Biochemist: What catches my eye at this site is a phenylalanine, greasy and aromatic, on a strand that also carries charged residues. It belongs to an HTH LytTR-type domain-containing protein from Gammaproteobacteria, a member of a family best known for binding DNA. Here are the two chains.
Target sequence, possibly one domain of the protein: MGSMRRNIIAVKTRPGEVRFVAVASIERVEAFGNYVKIHFGNERVLHRATLSDMEEILDDRFIRIHRSHIVKREHLRKLLSELGRYQEVELADETVLPLGGNYKRQLMLEVGL
Starting binder, a 70-residue minibinder: SEVLKEMKEEVEYIGENADGIHKQDLEAALDVKKDEKEENPDISDEELLADFKKIVSIILAEMKESAENQ

A model of the two together, with the target as the first chain:
Amino acid sequence: MGSMRRNIIAVKTRPGEVRFVAVASIERVEAFGNYVKIHFGNERVLHRATLSDMEEILDDRFIRIHRSHIVKREHLRKLLSELGRYQEVELADETVLPLGGNYKRQLMLEVGL
Amino acid sequence: SEVLKEMKEEVEYIGENADGIHKQDLEAALDVKKDEKEENPDISDEELLADFKKIVSIILAEMKESAENQ
Repeated sequence: MGSMRRNIIAVKTRPGEVRFVAVASIERVEAFGNYVKIHFGNERVLHRATLSDMEEILDDRFIRIHRSHIVKREHLRKLLSELGRYQEVELADETVLPLGGNYKRQLMLEVGL
Repeated sequence: SEVLKEMKEEVEYIGENADGIHKQDLEAALDVKKDEKEENPDISDEELLADFKKIVSIILAEMKESAENQ
């Protein structure tokens, strides 16, 4: 019974407007002050939540790679290393994001390293 | 309100030199703060402004990084 998969997230964007975001379309979520920035397609919205809140809402299609970044697993393209230590992730759209030390073990297990 | 006017002026000033993506982020930040003030009238103007400036500082850092990578 664990977590329930959501199909949409309701986002309050401005007075009088709620935007529905399809979870299947989300590519990544990043911390953005007291909001998160949700990236989906060529669009972005600000949602009042923490990344920890988003981890509870999102499902196993997503993985947290840094205190400030959650990414969709299928969007992962490369792990990048410096001096033998993996420190960055490159996504399918060539976006490069930091890999946090506290998140490294989970990612390595997911990709068989 | 006077704090929302301050935020709007800051968005316009920074936005004059922002690319389209960062300009959209600035406008989105203003929009969500307008909604937050309407939804929580007890929020202090000082708190609302401080949170807004935190978002703006992130956007400014992103703008600087983009300019340096050109």
That phenylalanine is the target's F32. What does the starting binder set against it?

Structural biologist: Three isoleucines on helix 3: I55, I58 and I59. Helix 2 covers the rest of the site. Its acids pair with target bases: D25 with K37 and R44, E36 with R48, E39 with K12. Between them, A28 and V32 lie against the target's L46, and V32 also touches Y35. Structures and outcomes alike are a prediction model's output, and no experiment has tested them.

Biochemist: Start with E36 on helix 2, which hydrogen-bonds to the target's Y35 and forms a salt bridge with R48. Say whether E36→W raises binding.

Structural biologist: It doesn't; predicted binding falls a long way, and the start remains the best design so far. W36 still lies against R48, but the salt bridge and the hydrogen bond to Y35 are gone. Probably the bulky ring can't replace a negative charge beside an arginine.

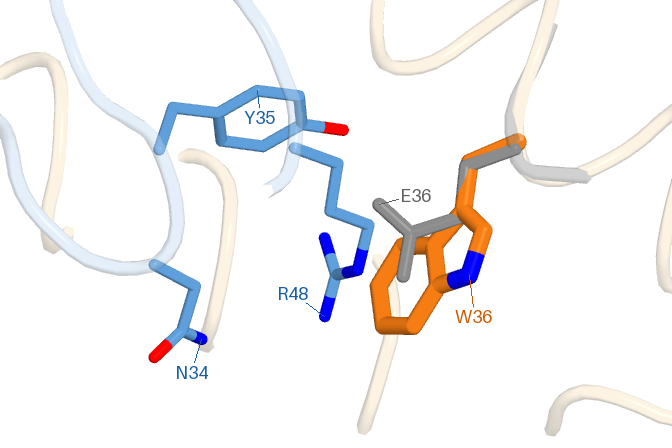
Close-up of E36→W, with the old side chain in gray, the new one in orange, and the target's N34, Y35 and R48 in blue. The close-ups each come from a single predicted structure, whose polar contacts are dashed; some don't hold up in repeat predictions, and the text doesn't count them.

Biochemist: Next, a pair on helix 2: A28→Q, beside the target's L46, with E36→D. Tell me plainly whether together they help or harm the binder's binding.

Structural biologist: They harm it, by the model's estimate, so the pair is dropped. D36 keeps both of E36's contacts. Q28 even gains hydrogen bonds to the backbone of R44 and L46, while V32 loses its backbone hydrogen bond to Y35. The contacts don't settle the matter, and neither change can be blamed alone.

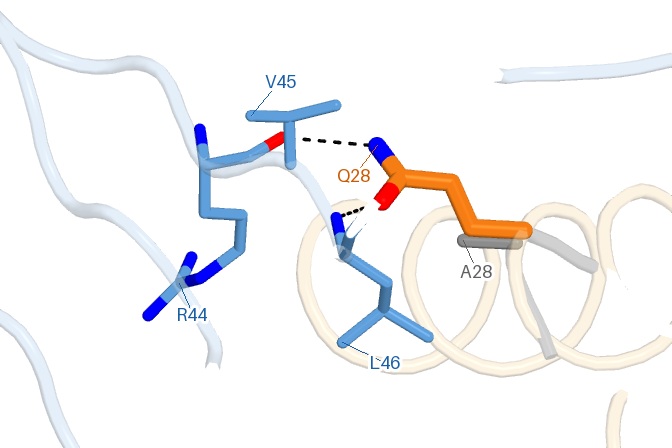
Close-up of A28→Q, with the target's R44, V45 and L46.

Biochemist: Now helix 3, where I55 rests against F32. Is the I55→N variant going to bind the target worse?

Structural biologist: Yes, much worse, according to the prediction, and I55 stays. The model can't place N55 reliably, so the contact with F32 is lost. A short polar side chain is likely a poor substitute for an oily one against an aromatic ring.

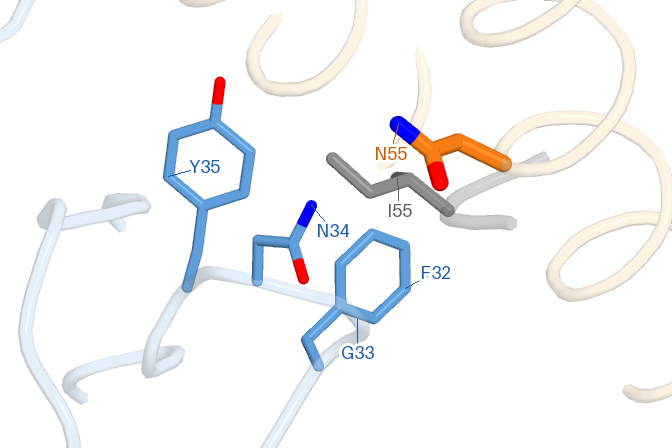
Close-up of I55→N, with the target's F32, G33, N34 and Y35.

Biochemist: E38 sits at the edge of helix 2, only grazing the target's P15. Report the expected binding outcome of E38→Q relative to the best design so far.

Structural biologist: Likely comparable, so the change isn't carried forward. Q38 grazes P15 just as E38 did. With no basic partner there, the lost charge probably matters little.

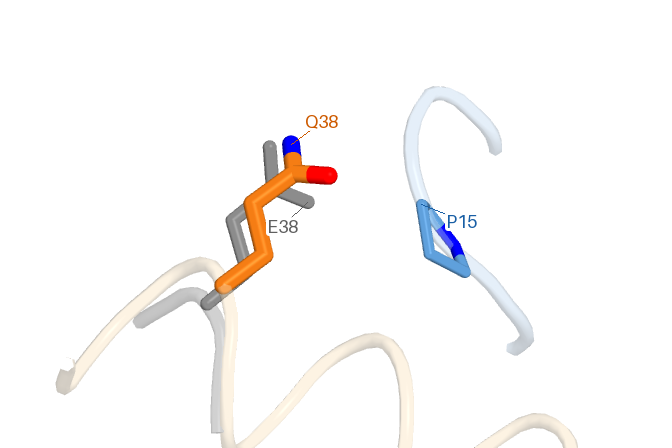
Close-up of E38→Q, with the target's P15.

Biochemist: Another pair: D35→N on helix 2, beside the target's R14 and P15, and D51→E on helix 3, beside N34. Say whether this candidate raises binding.

Structural biologist: It doesn't; predicted binding is flat, and the start is still the best. N35 keeps the same neighbors. E51 adds a hydrogen bond to N34 and a salt bridge with R48, yet the total doesn't move. The contacts don't say why, and the two changes could be offsetting each other.

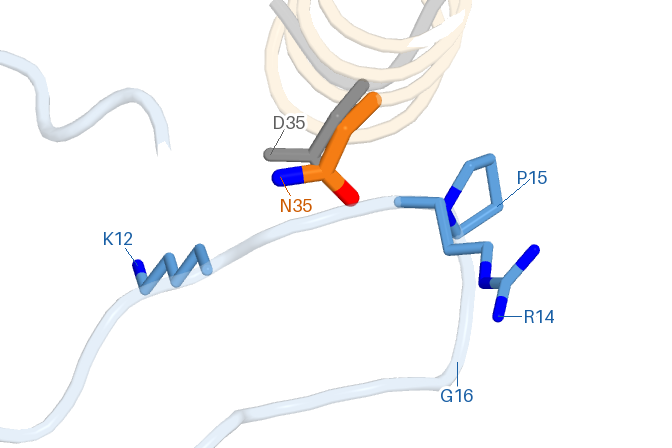
Close-up of D35→N, with the target's K12, R14, P15 and G16.

Biochemist: Stay at that helix 2 position, but make it D35→V. Tell me plainly whether it helps or harms the binder's binding.

Structural biologist: It helps, in the model's ranking, and becomes the best design so far. V35 touches R14 and P15, as D35 did, and adds K12. An oily side chain probably suits the proline and the carbon-rich stretches of the two basic residues.

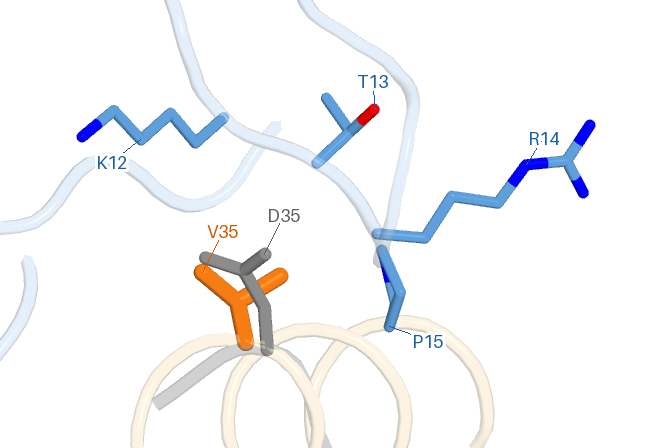
Close-up of D35→V, with the target's K12, T13, R14 and P15.

Biochemist: With V35 in place, take E36→L together with I55→F, which sets a ring against F32. Is that variant going to bind the target worse?

Structural biologist: Yes, much worse, as predicted, and it is set aside. F55 keeps F32 and Y35 and also reaches L46. L36 still touches R48 but loses the salt bridge and the hydrogen bond to Y35. E36→W failed just as badly with the same losses, so position 36 is a likely culprit; I55→F is never isolated here.

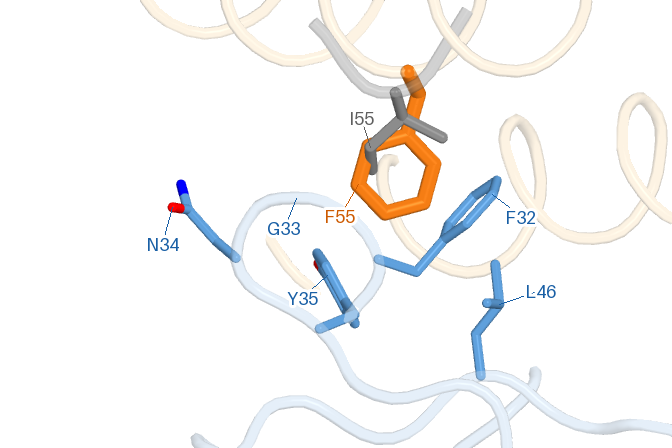
Close-up of I55→F, with the target's F32, G33, N34, Y35 and L46.

Biochemist: Two acids on helix 2 next: D25→K, where D25 pairs with K37 and R44, and E39→A, where E39 pairs with K12. Report the expected binding outcome relative to the best design so far.

Structural biologist: Likely impaired, and severely, so both acids stay. Neither new side chain is placed reliably, and all those salt bridges vanish. K25 would also bring positive charge towards two basic residues, presumably causing repulsion. How the damage divides between the two changes is unknown.

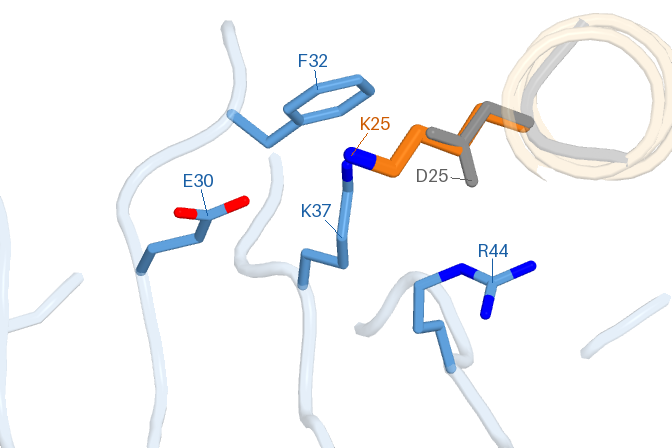
Close-up of D25→K, laid onto the earlier design's pose, with the target's E30, F32, K37 and R44.

Biochemist: Back to A28, the small residue against L46. Say whether A28→G raises binding.

Structural biologist: It doesn't; it lowers it, the model predicts, and A28 is kept. G28 has no side chain, so hardly any contact with L46 remains. Losing that bit of oily cover is the likely cost.

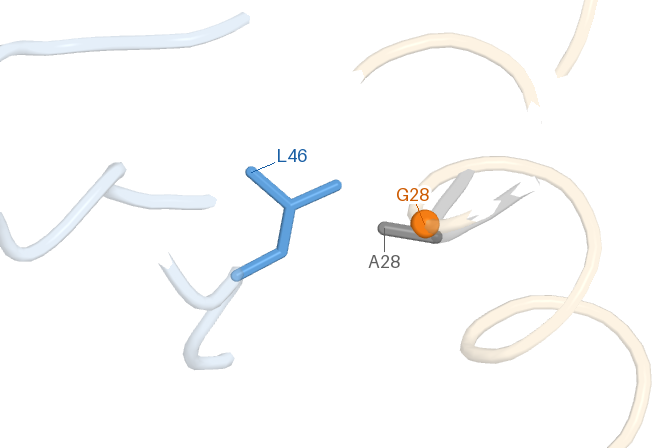
Close-up of A28→G, with the target's L46.

Biochemist: V32 is near the middle of helix 2, against Y35 and L46, with a backbone hydrogen bond to Y35. Tell me plainly whether V32→I helps or harms the binder's binding.

Structural biologist: It harms it badly, in the prediction, so V32 remains. I32 still meets Y35 and L46, but the backbone hydrogen bond is gone. E38→Q lost that bond too without a penalty, so it can't be the whole story. Perhaps the extra carbon is simply too much for a snug spot.

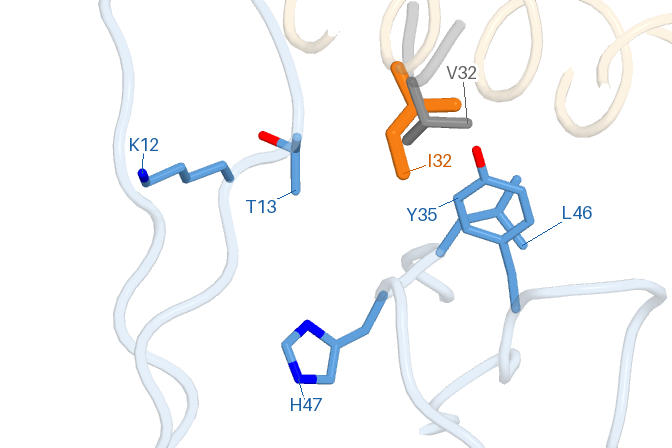
Close-up of V32→I, with the target's K12, T13, Y35, L46 and H47.

Biochemist: Then a side chain of nearly the same size at that position: V32→T. Is this variant going to bind the target worse?

Structural biologist: Yes, worse, by the model's reckoning, and V32 stays again. T32 keeps every contact V32 had, including the backbone hydrogen bond, so the contact list doesn't explain the drop. A polar hydroxyl in an oily spot may be the reason.

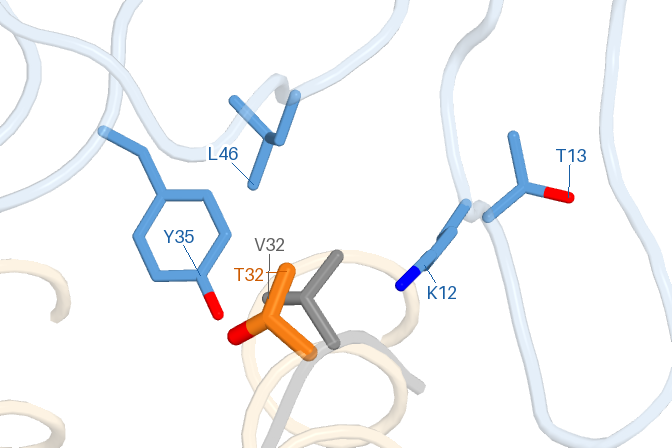
Close-up of V32→T, with the target's K12, T13, Y35 and L46.

Biochemist: Return to position 28 with a long, oily side chain: A28→M. Report the expected binding outcome relative to the best design so far.

Structural biologist: Likely improved, and M28 joins V35 in the new best design so far. M28 covers L46 as A28 did and also reaches R44. The added oily surface is probably what helps.

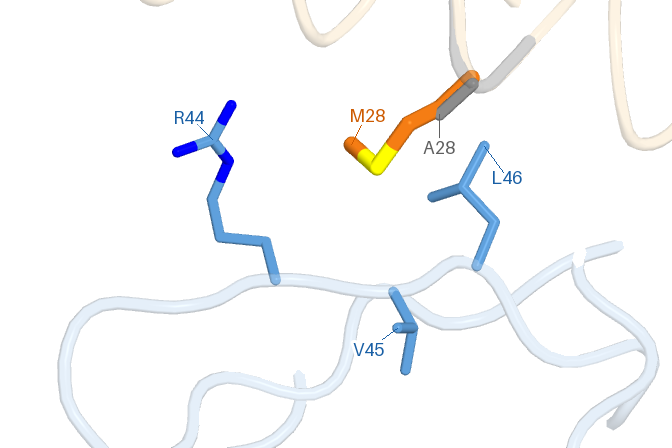
Close-up of A28→M, with the target's R44, V45 and L46.

Biochemist: D31, also on helix 2, lies against the target's R14. Say whether D31→N raises binding.

Structural biologist: It doesn't; predicted binding is flat, and the change isn't kept. N31 lies against R14 just as D31 did. The aspartate formed no salt bridge there, so its charge was probably contributing little.

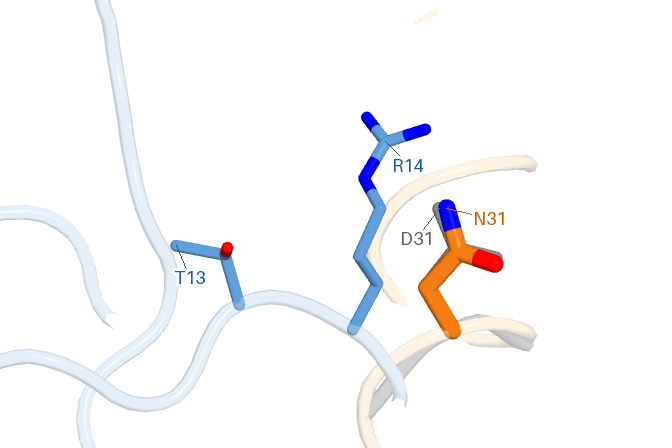
Close-up of D31→N, with the target's T13 and R14.

Biochemist: Try D31→N again, this time with I55→Q on helix 3, facing F32. Tell me plainly whether the pair helps or harms the binder's binding.

Structural biologist: It helps, by prediction, and both changes enter the best design so far. Q55 stays against F32 and hydrogen-bonds to its backbone, though it gives up Y35. Nearby, D51 gains a hydrogen bond to the backbone of N34. Since D31→N alone was flat, the gain likely depends on Q55, whose extra length over asparagine may let it keep hold of F32.

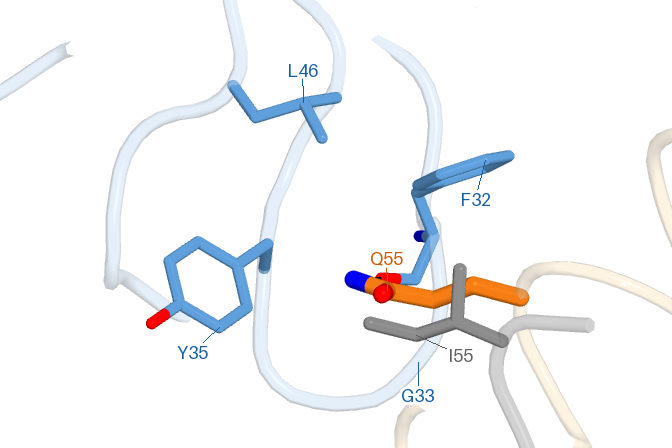
Close-up of I55→Q, with the target's F32, G33, Y35 and L46.

Biochemist: Now a residue away from the interface: L4 on helix 1, which has no steady contact with the target. Is the L4→F variant going to bind the target worse?

Structural biologist: Yes, much worse, the model says, so L4 stays. F4 doesn't touch the target either, but D51 loses its contacts with G33 and N34. The larger ring may disturb the binder's own packing, though the contacts can't confirm that.

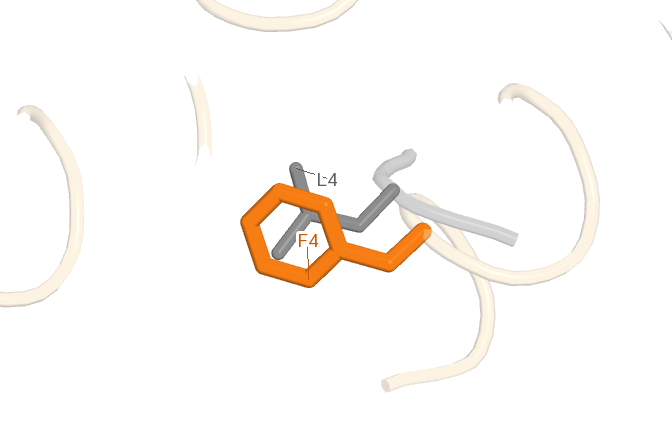
Close-up of L4→F, with no target residue near enough to be drawn.

Biochemist: I21, at the start of the helix 2 contacts, holds the target's R44 through a backbone hydrogen bond. Report the expected binding outcome of I21→V relative to the best design so far.

Structural biologist: Likely comparable, so I21 is left alone. V21 makes the same bond. Because the backbone does the work, trimming the side chain probably matters little.

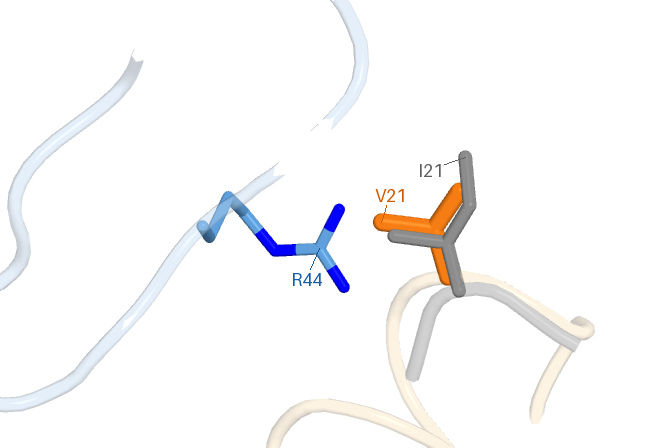
Close-up of I21→V, with the target's R44.

Biochemist: Finally E39 on its own, paired with the target's K12. Say whether E39→Q raises binding.

Structural biologist: It doesn't; it lowers it, in the model's view, and E39 is kept. Q39 still touches K12 but has no charge for a salt bridge, and V35 loses its contact with K12 as well. The missing charge is the likeliest reason.

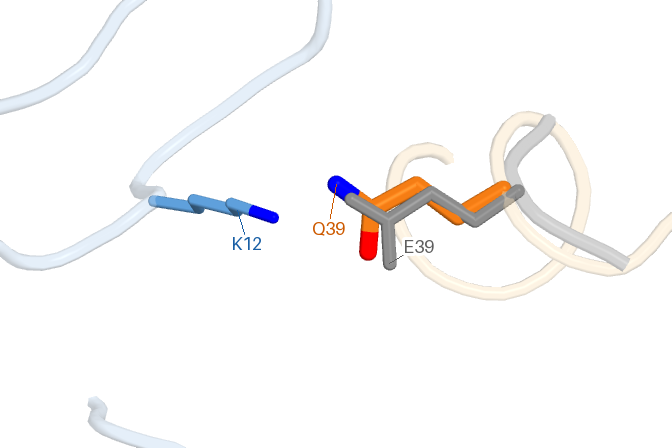
Close-up of E39→Q, with the target's K12.

Biochemist: So which design finishes best?

Structural biologist: The one with A28→M, D31→N, D35→V and I55→Q, predicted to bind far better than the start.
Final binder sequence: SEVLKEMKEEVEYIGENADGIHKQDLEMALNVKKVEKEENPDISDEELLADFKKQVSIILAEMKESAENQ

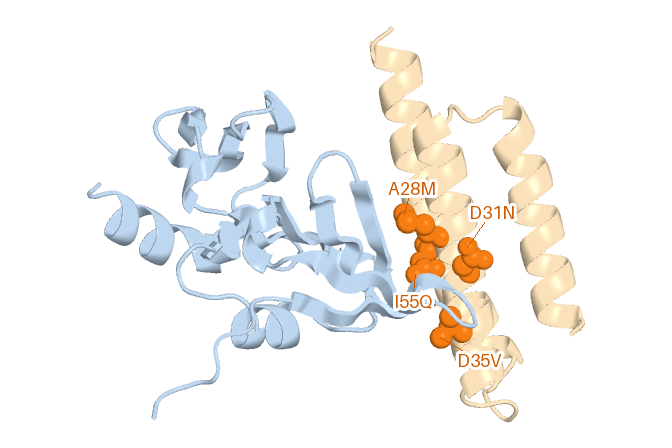
The whole final complex, target in pale blue and binder in pale orange, with the side chains that differ from the start as orange spheres.

Biochemist: What, then, does this target want from a binder?

Structural biologist: The predictions favor a helix that alternates acids with oily residues. Opposite K12 and R48, they favor glutamate at 39 and 36: losing the charge at 39 costs predicted binding, and tryptophan at 36 costs far more. Aspartate at 25 faces K37 and R44 and looks worth keeping, though it was only changed alongside E39.

Between the acids, position 28 favors a long oily side chain over L46 and R44; glycine does worse, and so does glutamine, though that came paired with E36→D. Position 32 favors valine exactly, with neither more bulk nor a hydroxyl. Position 35 favors valine against K12, R14 and P15.

Biochemist: And around F32?

Structural biologist: I58 and I59 supply oily contact but were never varied. At 55, glutamine looks best, with the caveat that it arrived with D31→N; asparagine is one to avoid. The predictions also warn against enlarging L4, even though it sits away from the target. Positions 21, 31 and 38 tolerate the mild swaps tried, so they offer little to gain from those.